# Edits to a minibinder against an HTH tetR-type domain-containing protein

Target, an HTH tetR-type domain-containing protein: MKIDQAERILDAAAELFADHGVNAVGMGEIARAAGCSRATVYRYFEDRHALHLAFVRREARRIGIRVSVETAPLRDPADRLTAALLTAVRLVREAPALLAWFGSADVGTTAALAQSDEVIESLGFRAVGDHDTARWIVRVIVSLLIVPGRDDDEEWALVQRFVVPTVLGRR

Starting binder: MKRKSKDELFPEERENLREALRELRALRRRLEREPRPTAEQQEDLIIAEVYIFDVQMTLRRPHVAVYEILLAHVRRFLRRANA

Modelled complex:
């Protein structure tokens, strides 16, 4: 299977992010890791911000698919929403290339990207309500990744108590 | 043909997305009509809906790198799901 050049560039970036954090990784390093020139990287991504946005959008899509698949069997809307939100959190925690975005040196950049319509919409939480619902859920996800609860039970209880009624009660 | 901005798609690239969208919608209709879908078919319906949304978003807010990555993913998915 052949991977096109833009995807190879993002895959190389992912490995570097996992190893070094996000802000420490430059376009030249990404080009070298991808086996291409800096000019080739710039043909696809005009700057680091464009590369960052494309990367995060791709990963948000992947997370959104996995969340939807894993929670589809749940029939209770409160359980499905809670499981969907916390599955997204778990998937980020389990992926070094994604978790790197939430280190202290990178979190400001990450928070800004998480507010983009492209990232918010790619996670798929719009289906629970509307775009503003999805924005709220993304803020909760980011908050838990920056400041985790004490354990899984606390995070579950927080979402059930404070997120579910707001999202589902307004329907 | 030279690209003035990475936020633009050539007419052929836009048509590739429109074609992908038509194929995704056809797959969704077929899967929605399945009376006893397998677990894989249930998953494929979810994936098709995600890709339909992403293709529509990319037509509205294009970027060349996003286009290339998304189109490759959609075409690979369609080849598998239609096999």
């Amino acid at each position: 299977m052949k991977i096109d050049q833009a995807e190879r560039i993002l895959d190389a970036a992912a490995e570097l992010f996992a190893d070094h954090g996000v802000n420490a990784v430059g376009m030249g390093e990404i080009a070298r890791a991808a086996g291409c020139s800096r000019a080739t990287v710039y043909r696809y991504f005009e700057d680091r911000h464009a590369l960052h946005l494309a990367f995060v959008r791709r990963e948000a899509r992947r997370i959104g698919i996995r969340v939807s698949v894993e929670t589809a069997p749940l029939r209770d809307p409160a359980d499905r929403l809670t499981a969907a939100l916390l599955t997204a959190v778990r998937l980020v925690r389990e992926a070094p290339a994604l978790l790197a975005w939430f280190g202290s040196a990178d979190v400001g950049t990450t928070a800004a990207l998480a507010q983009s319509d492209e990232v918010i919409e790619s996670l798929g939480f719009r289906a629970v309500g509307d775009h503003d619902t999805a924005r709220w859920i993304v803020r909760v996800i980011v908050s838990l990744l920056i400041v985790p609860g004490r354990d899984d039970d606390e995070e579950w209880a927080l979402v059930q108590r404070f997120v579910v009624p707001t999202v589902l009660g307004r329907r | 043909m030279k690209r003035k901005s990475k936020d633009e798609l050539f007419p052929e690239e836009r048509e590739n997305l429109r074609e992908a969208l038509r194929e995704l919608r056809a797959l969704r209709r077929r899967l929605e009509r399945e009376p006893r879908p397998t677990a894989e078919q249930q998953e494929d319906l979810i994936i098709a809906e995600v890709y339909i949304f992403d293709v529509q978003m990319t037509l509205r807010r294009p970027h060349v790198a996003v286009y290339e990555i998304l189109l490759a993913h959609v075409r690979r998915f369609l080849r598998r799901a239609n096999a």

All structures and changes in binding described here were computed, and none was measured.

1. The E68D variant had far lower predicted affinity than the starting binder, which remained the working design. Binder E68, in helix 3, had rested against target Y44, close to the like charge of target D4. With aspartate there, the binder could not be placed reliably on the target. The shorter side chain may have given up contact with the ring while keeping the unfavorable charge.

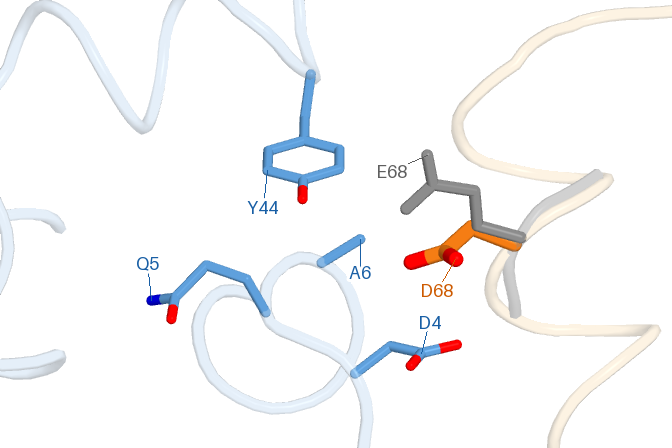
E68D beside target D4, Q5, A6 and Y44, with the old side chain in gray, the new one in orange and target residues in blue. These views use one predicted model apiece and draw its polar contacts as dashes; only those that persist from model to model count as bonds in the text.

2. T58Y likely made a much poorer binder than the working design. Binder T58, in helix 2, had hydrogen-bonded to target R57, and the variant gave no dependable model of the complex. Tyrosine also carries a hydroxyl, but at the far end of a large ring, so it probably could not reproduce that bond in the space available.

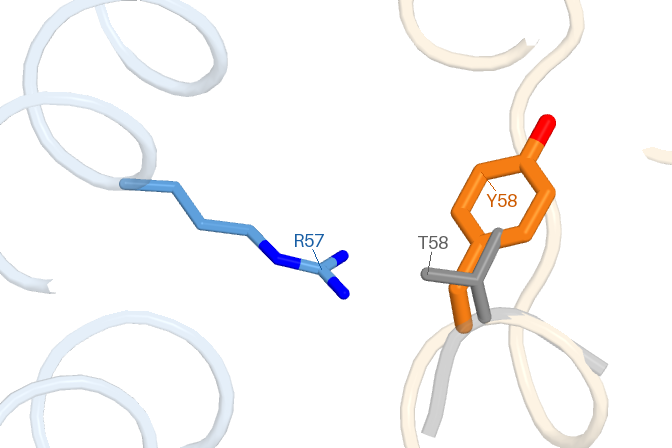
T58Y overlaid on the earlier design's pose, beside target R57.

3. Once F53W was introduced, the binder was predicted to bind much more tightly, and this became the working design. In helix 2, F53 had lain against target E121, whereas W53 lay against target R126. Binder R61 gained a salt bridge to target E121, while binder I69 lost contact with target R58. A broad, electron-rich indole suits an arginine neighbor, and that pairing or the new salt bridge may explain the gain.

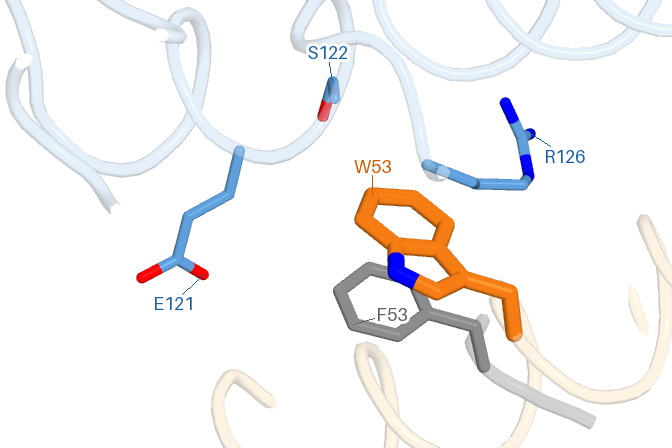
F53W with target E121, S122 and R126.

4. K6M/I46M/H73Y was expected to lower affinity sharply. The binder's loop residue K6 had hydrogen-bonded to the backbone of target Y42 and run along R43 through E46. Binder I46, in helix 2, had touched target S68 and V69, and binder H73, in helix 3, had hydrogen-bonded to target E7 and R61. No convincing complex emerged. Methionine cannot donate lysine's hydrogen bond, but any of the edits could have been responsible.

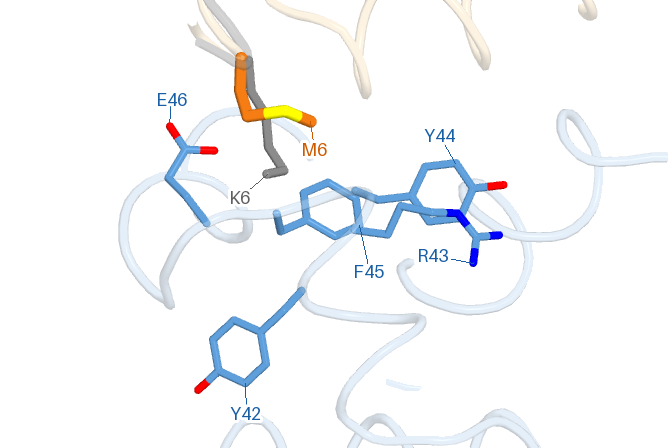
K6M overlaid on the earlier design's pose, along target Y42 through E46.

5. With R60H/R61H/E68R, the modelled interaction suffered. Binder R60, ending helix 2, and R61, in the following loop, had formed salt bridges with target E121; neither histidine kept a stable contact. Binder R68 only grazed the target, as E68 had. Binder K6 traded its contacts with target Y42 through Y44 for a salt bridge to D47, and binder H63 met target A50 and L53. Losing positive charge beside an acidic patch was a plausible cause, though the edits were not separated.

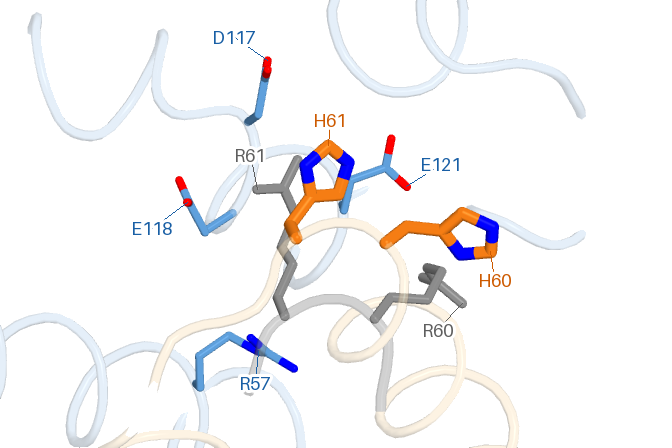
R60H and R61H near target R57, D117, E118 and E121.

6. For I47M/R61Q/I69V, predicted binding was well down, and no trustworthy arrangement of the chains was found. Binder I47, in helix 2, had touched target I65, and binder I69, in helix 3, had sat against target A6, E7 and L10. Glutamine removed the charge that binder R61 had offered target E121, while the other edits reshaped hydrophobic side chains. Both kinds of change could have contributed.

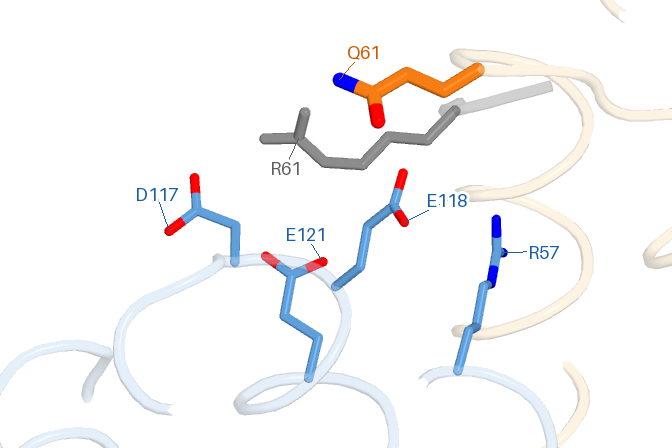
R61Q near target R57, D117, E118 and E121.

7. The D7N/V50E/D54Y variant had much lower computed affinity than the working design, with no well-defined binding mode. D7N removed a binder loop charge near target E46, which in principle should ease repulsion. In helix 2, however, V50E put an acid where valine had touched target R61, I65 and R126, and D54Y removed a salt-bridge partner of target R61. The helix edits seemed the likelier culprits.

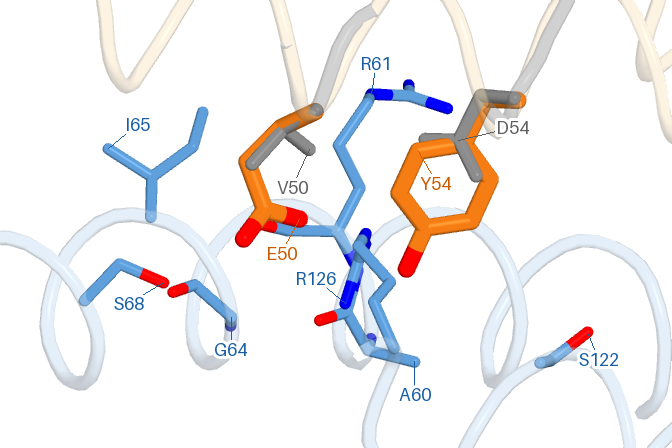
V50E and D54Y overlaid on the earlier design's pose, among target residues including R61, I65 and R126.

8. R61F probably left the binder far poorer than the working design. The binder's arginine had lain across target D117 and E118 and paired with E121; with phenylalanine, the binder's placement became uncertain. An aromatic ring offers surface but no charge, which suggested that bulk alone could not satisfy this acidic patch.

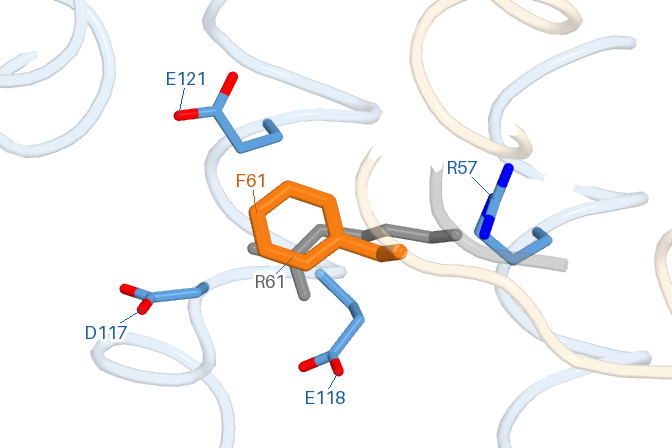
R61F beside target R57, D117, E118 and E121.

9. With V66T in helix 3, the binder became a much weaker one in the prediction. Valine had contacted target A54, whereas threonine contacted target R57. Binder M57 lost its own contact with that arginine, and binder R61 lost both its contact with target E118 and its salt bridge to E121. Swapping a methyl for a hydroxyl hardly changes size, so the added polarity may have shifted the neighboring interface.

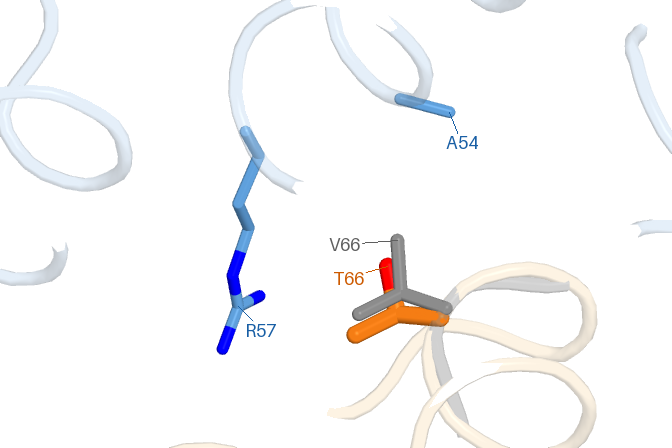
V66T with target A54 and R57.

10. K6R/W53Y/A65F was expected to reduce affinity greatly, and its complex could not be modelled with confidence. The edits enlarged the binder side chain that had reached the backbone of target Y42, shrank the ring beside target R126, and put a phenyl group where binder A65, in helix 3, had nestled against target Y44 and F45. Crowding at position 65 was a reasonable suspicion, but no variant isolated it.

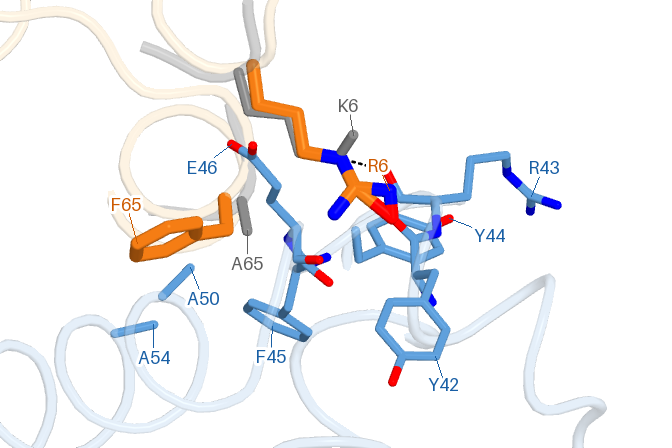
K6R and A65F with target Y42 through E46, A50 and A54.

11. The interaction between the target and the V50D variant was predicted to suffer badly. Binder V50 had touched target R61, I65 and R126, and the variant had no reliable bound position. The arginines might seem to invite an acid, but burying a carboxylate beside isoleucine is costly. This agreed with the variant containing V50E and suggested a need for a nonpolar side chain.

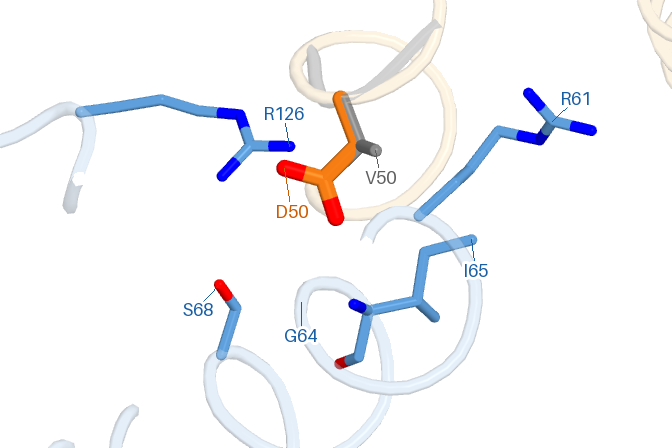
V50D overlaid on the earlier design's pose, near target R61, G64, I65, S68 and R126.

12. For D54E, the prediction was a steep drop in binding. The longer binder side chain still touched target R61, but moved its salt bridge to target R57 and hydrogen-bonded to S122. Binder M57 lost contact with target R57 and E118, and binder R61 with E118, although binder I69 regained target R58. Since the charge was unchanged, the extra methylene apparently redirected the acid at its neighbors' expense.

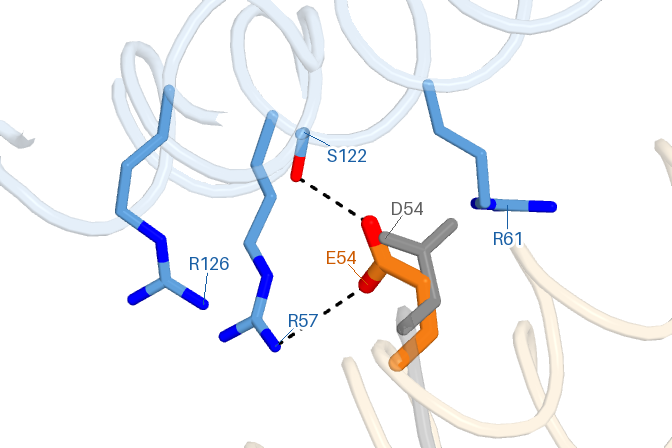
D54E among target R57, R61, S122 and R126.

13. The A65L/E68W/A72F variant came out far below the working design in predicted affinity, without a credible docked structure. Every edit added bulk to helix 3. Binder A65 had fitted against target Y44 and F45, while binder E68 had only brushed Y44 and binder A72 had made no lasting contact. As with A65F, lack of room at position 65 was possible but unproven.

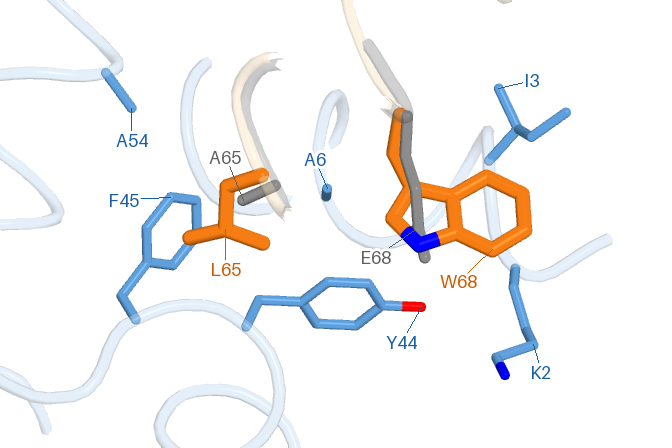
A65L and E68W overlaid on the earlier design's pose, near target residues including A6, Y44 and F45.

14. R61H alone likely gave a far poorer binder. The histidine touched target E118 and made a backbone hydrogen bond with target R57, but the salt bridge to E121 was gone. Binder H63 also lost its hydrogen bond to target E46, and binder A65 its contact with target Y44. A short, mostly neutral side chain seemed unable to replace arginine. Variant 5 had included this edit and lost less, so its other edits may have partly compensated.

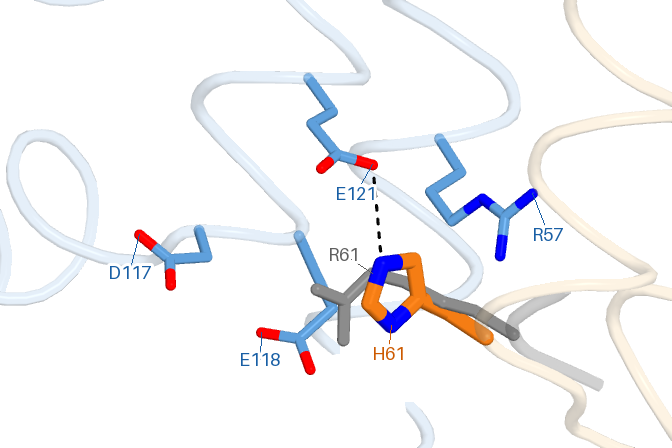
R61H beside target R57, D117, E118 and E121.

15. Once H73R was introduced, the binder was modelled as much weaker, and its position on the target was unresolved. Binder H73 had hydrogen-bonded to both target E7 and target R61. Histidine can donate and accept hydrogen bonds, which suits a site between opposite charges. Arginine's side chain only donates, and it may have been repelled by the target's arginine.

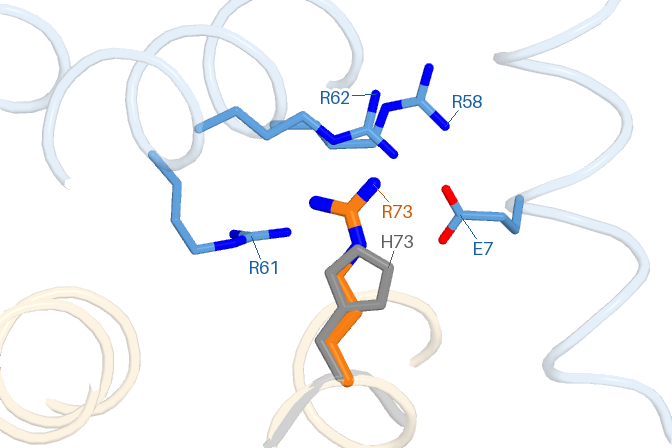
H73R overlaid on the earlier design's pose, near target E7, R58, R61 and R62.

16. F10L/V50F/M57R was expected to raise affinity, and all three edits joined W53 in the working design. Binder loop position 10 had no persistent contact before or after. Binder F50 kept target I65 and exchanged R61 and R126 for G64, S68 and G124, the glycines plausibly leaving room for a ring. In helix 2, binder M57 had simply rested against target R57, E118, E121 and S122. The new arginine formed a salt bridge with E121 and hydrogen bonds to S122 and the E118 backbone, despite lying against the like-charged target R57. Elsewhere, binder D54 gained a salt bridge to target R57 and binder E68 a hydrogen bond to target Y44, while binder R60 lost its bridge to E121 and binder R61 its contacts with D117 and E118. Either helix edit, or both, could have driven the gain.

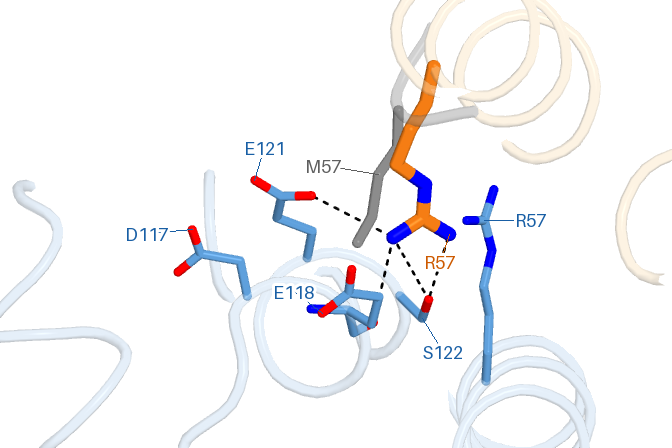
M57R with target R57, D117, E118, E121 and S122.

17. With D54S, the computed interaction suffered heavily, and no clear bound arrangement remained. In the working design, binder D54 had formed salt bridges with target R57 and R61, which a small neutral serine could not replace. Taken with D54E, this suggested that both the charge and the length of aspartate mattered.

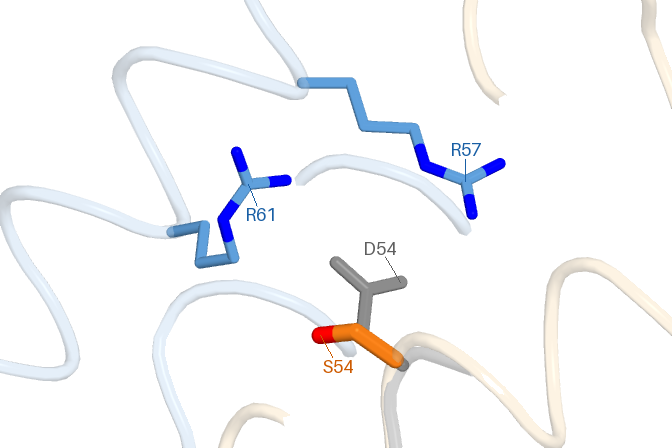
D54S overlaid on the earlier design's pose, beside target R57 and R61.

18. For W53F, predicted binding was up, and the edit was kept. Binder W53 had touched target E121 and R126; the restored phenylalanine touched only E121, against which binder R57 now also settled. This undid the edit that had helped in variant 3. Perhaps the smaller ring fitted better once binder F50 and R57 flanked it, although the contacts did not fully explain the reversal.

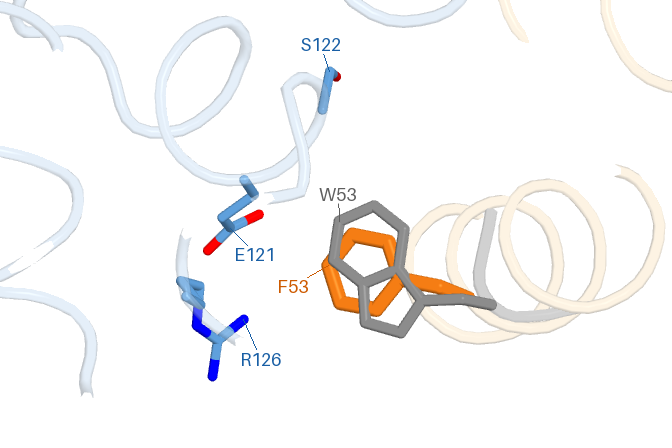
W53F with target E121, S122 and R126.

The best design overall was variant 18, which differed from the start by F10L/V50F/M57R. It was predicted to bind far better than the starting binder, through a confidently modelled interface.

Final binder: MKRKSKDELLPEERENLREALRELRALRRRLEREPRPTAEQQEDLIIAEFYIFDVQRTLRRPHVAVYEILLAHVRRFLRRANA

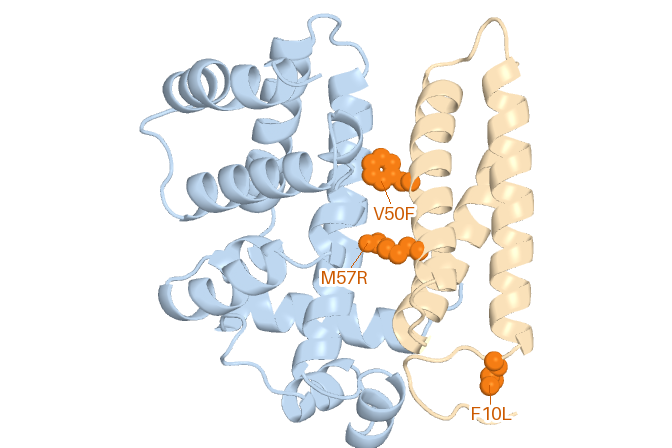
The whole final complex, with the target in pale blue, the binder in pale orange and the side chains that differ from the start as orange spheres.

The predictions favored a binder whose helix 2 matched the target's mix of charged and nonpolar surfaces. That meant aspartate at binder position 54 for target R57 and R61, and arginine at loop position 61 for target E121. Arginine at binder 57, also facing E121, and phenylalanine at binder 50, over target G64, I65 and G124, were favored as part of a combined change. Position 53 did well with an aromatic ring whose preferred size depended on the rest of the binder: tryptophan in the starting sequence, phenylalanine in the final one.

Elsewhere on the binder, the predictions favored keeping T58 for its hydrogen bond to target R57, nonpolar V66, E68 rather than aspartate beside target Y44, and H73 between target E7 and R61. Binder K6, I46, I47, A65 and I69 also lined the interface, but were changed only in combinations, so the case for each was less direct. The things to avoid were an acid at binder position 50, loss of the positive charge at 61, a large ring at 58 and probably bulk at 65. Even conservative edits such as D54E, V66T and E68D carried large predicted costs.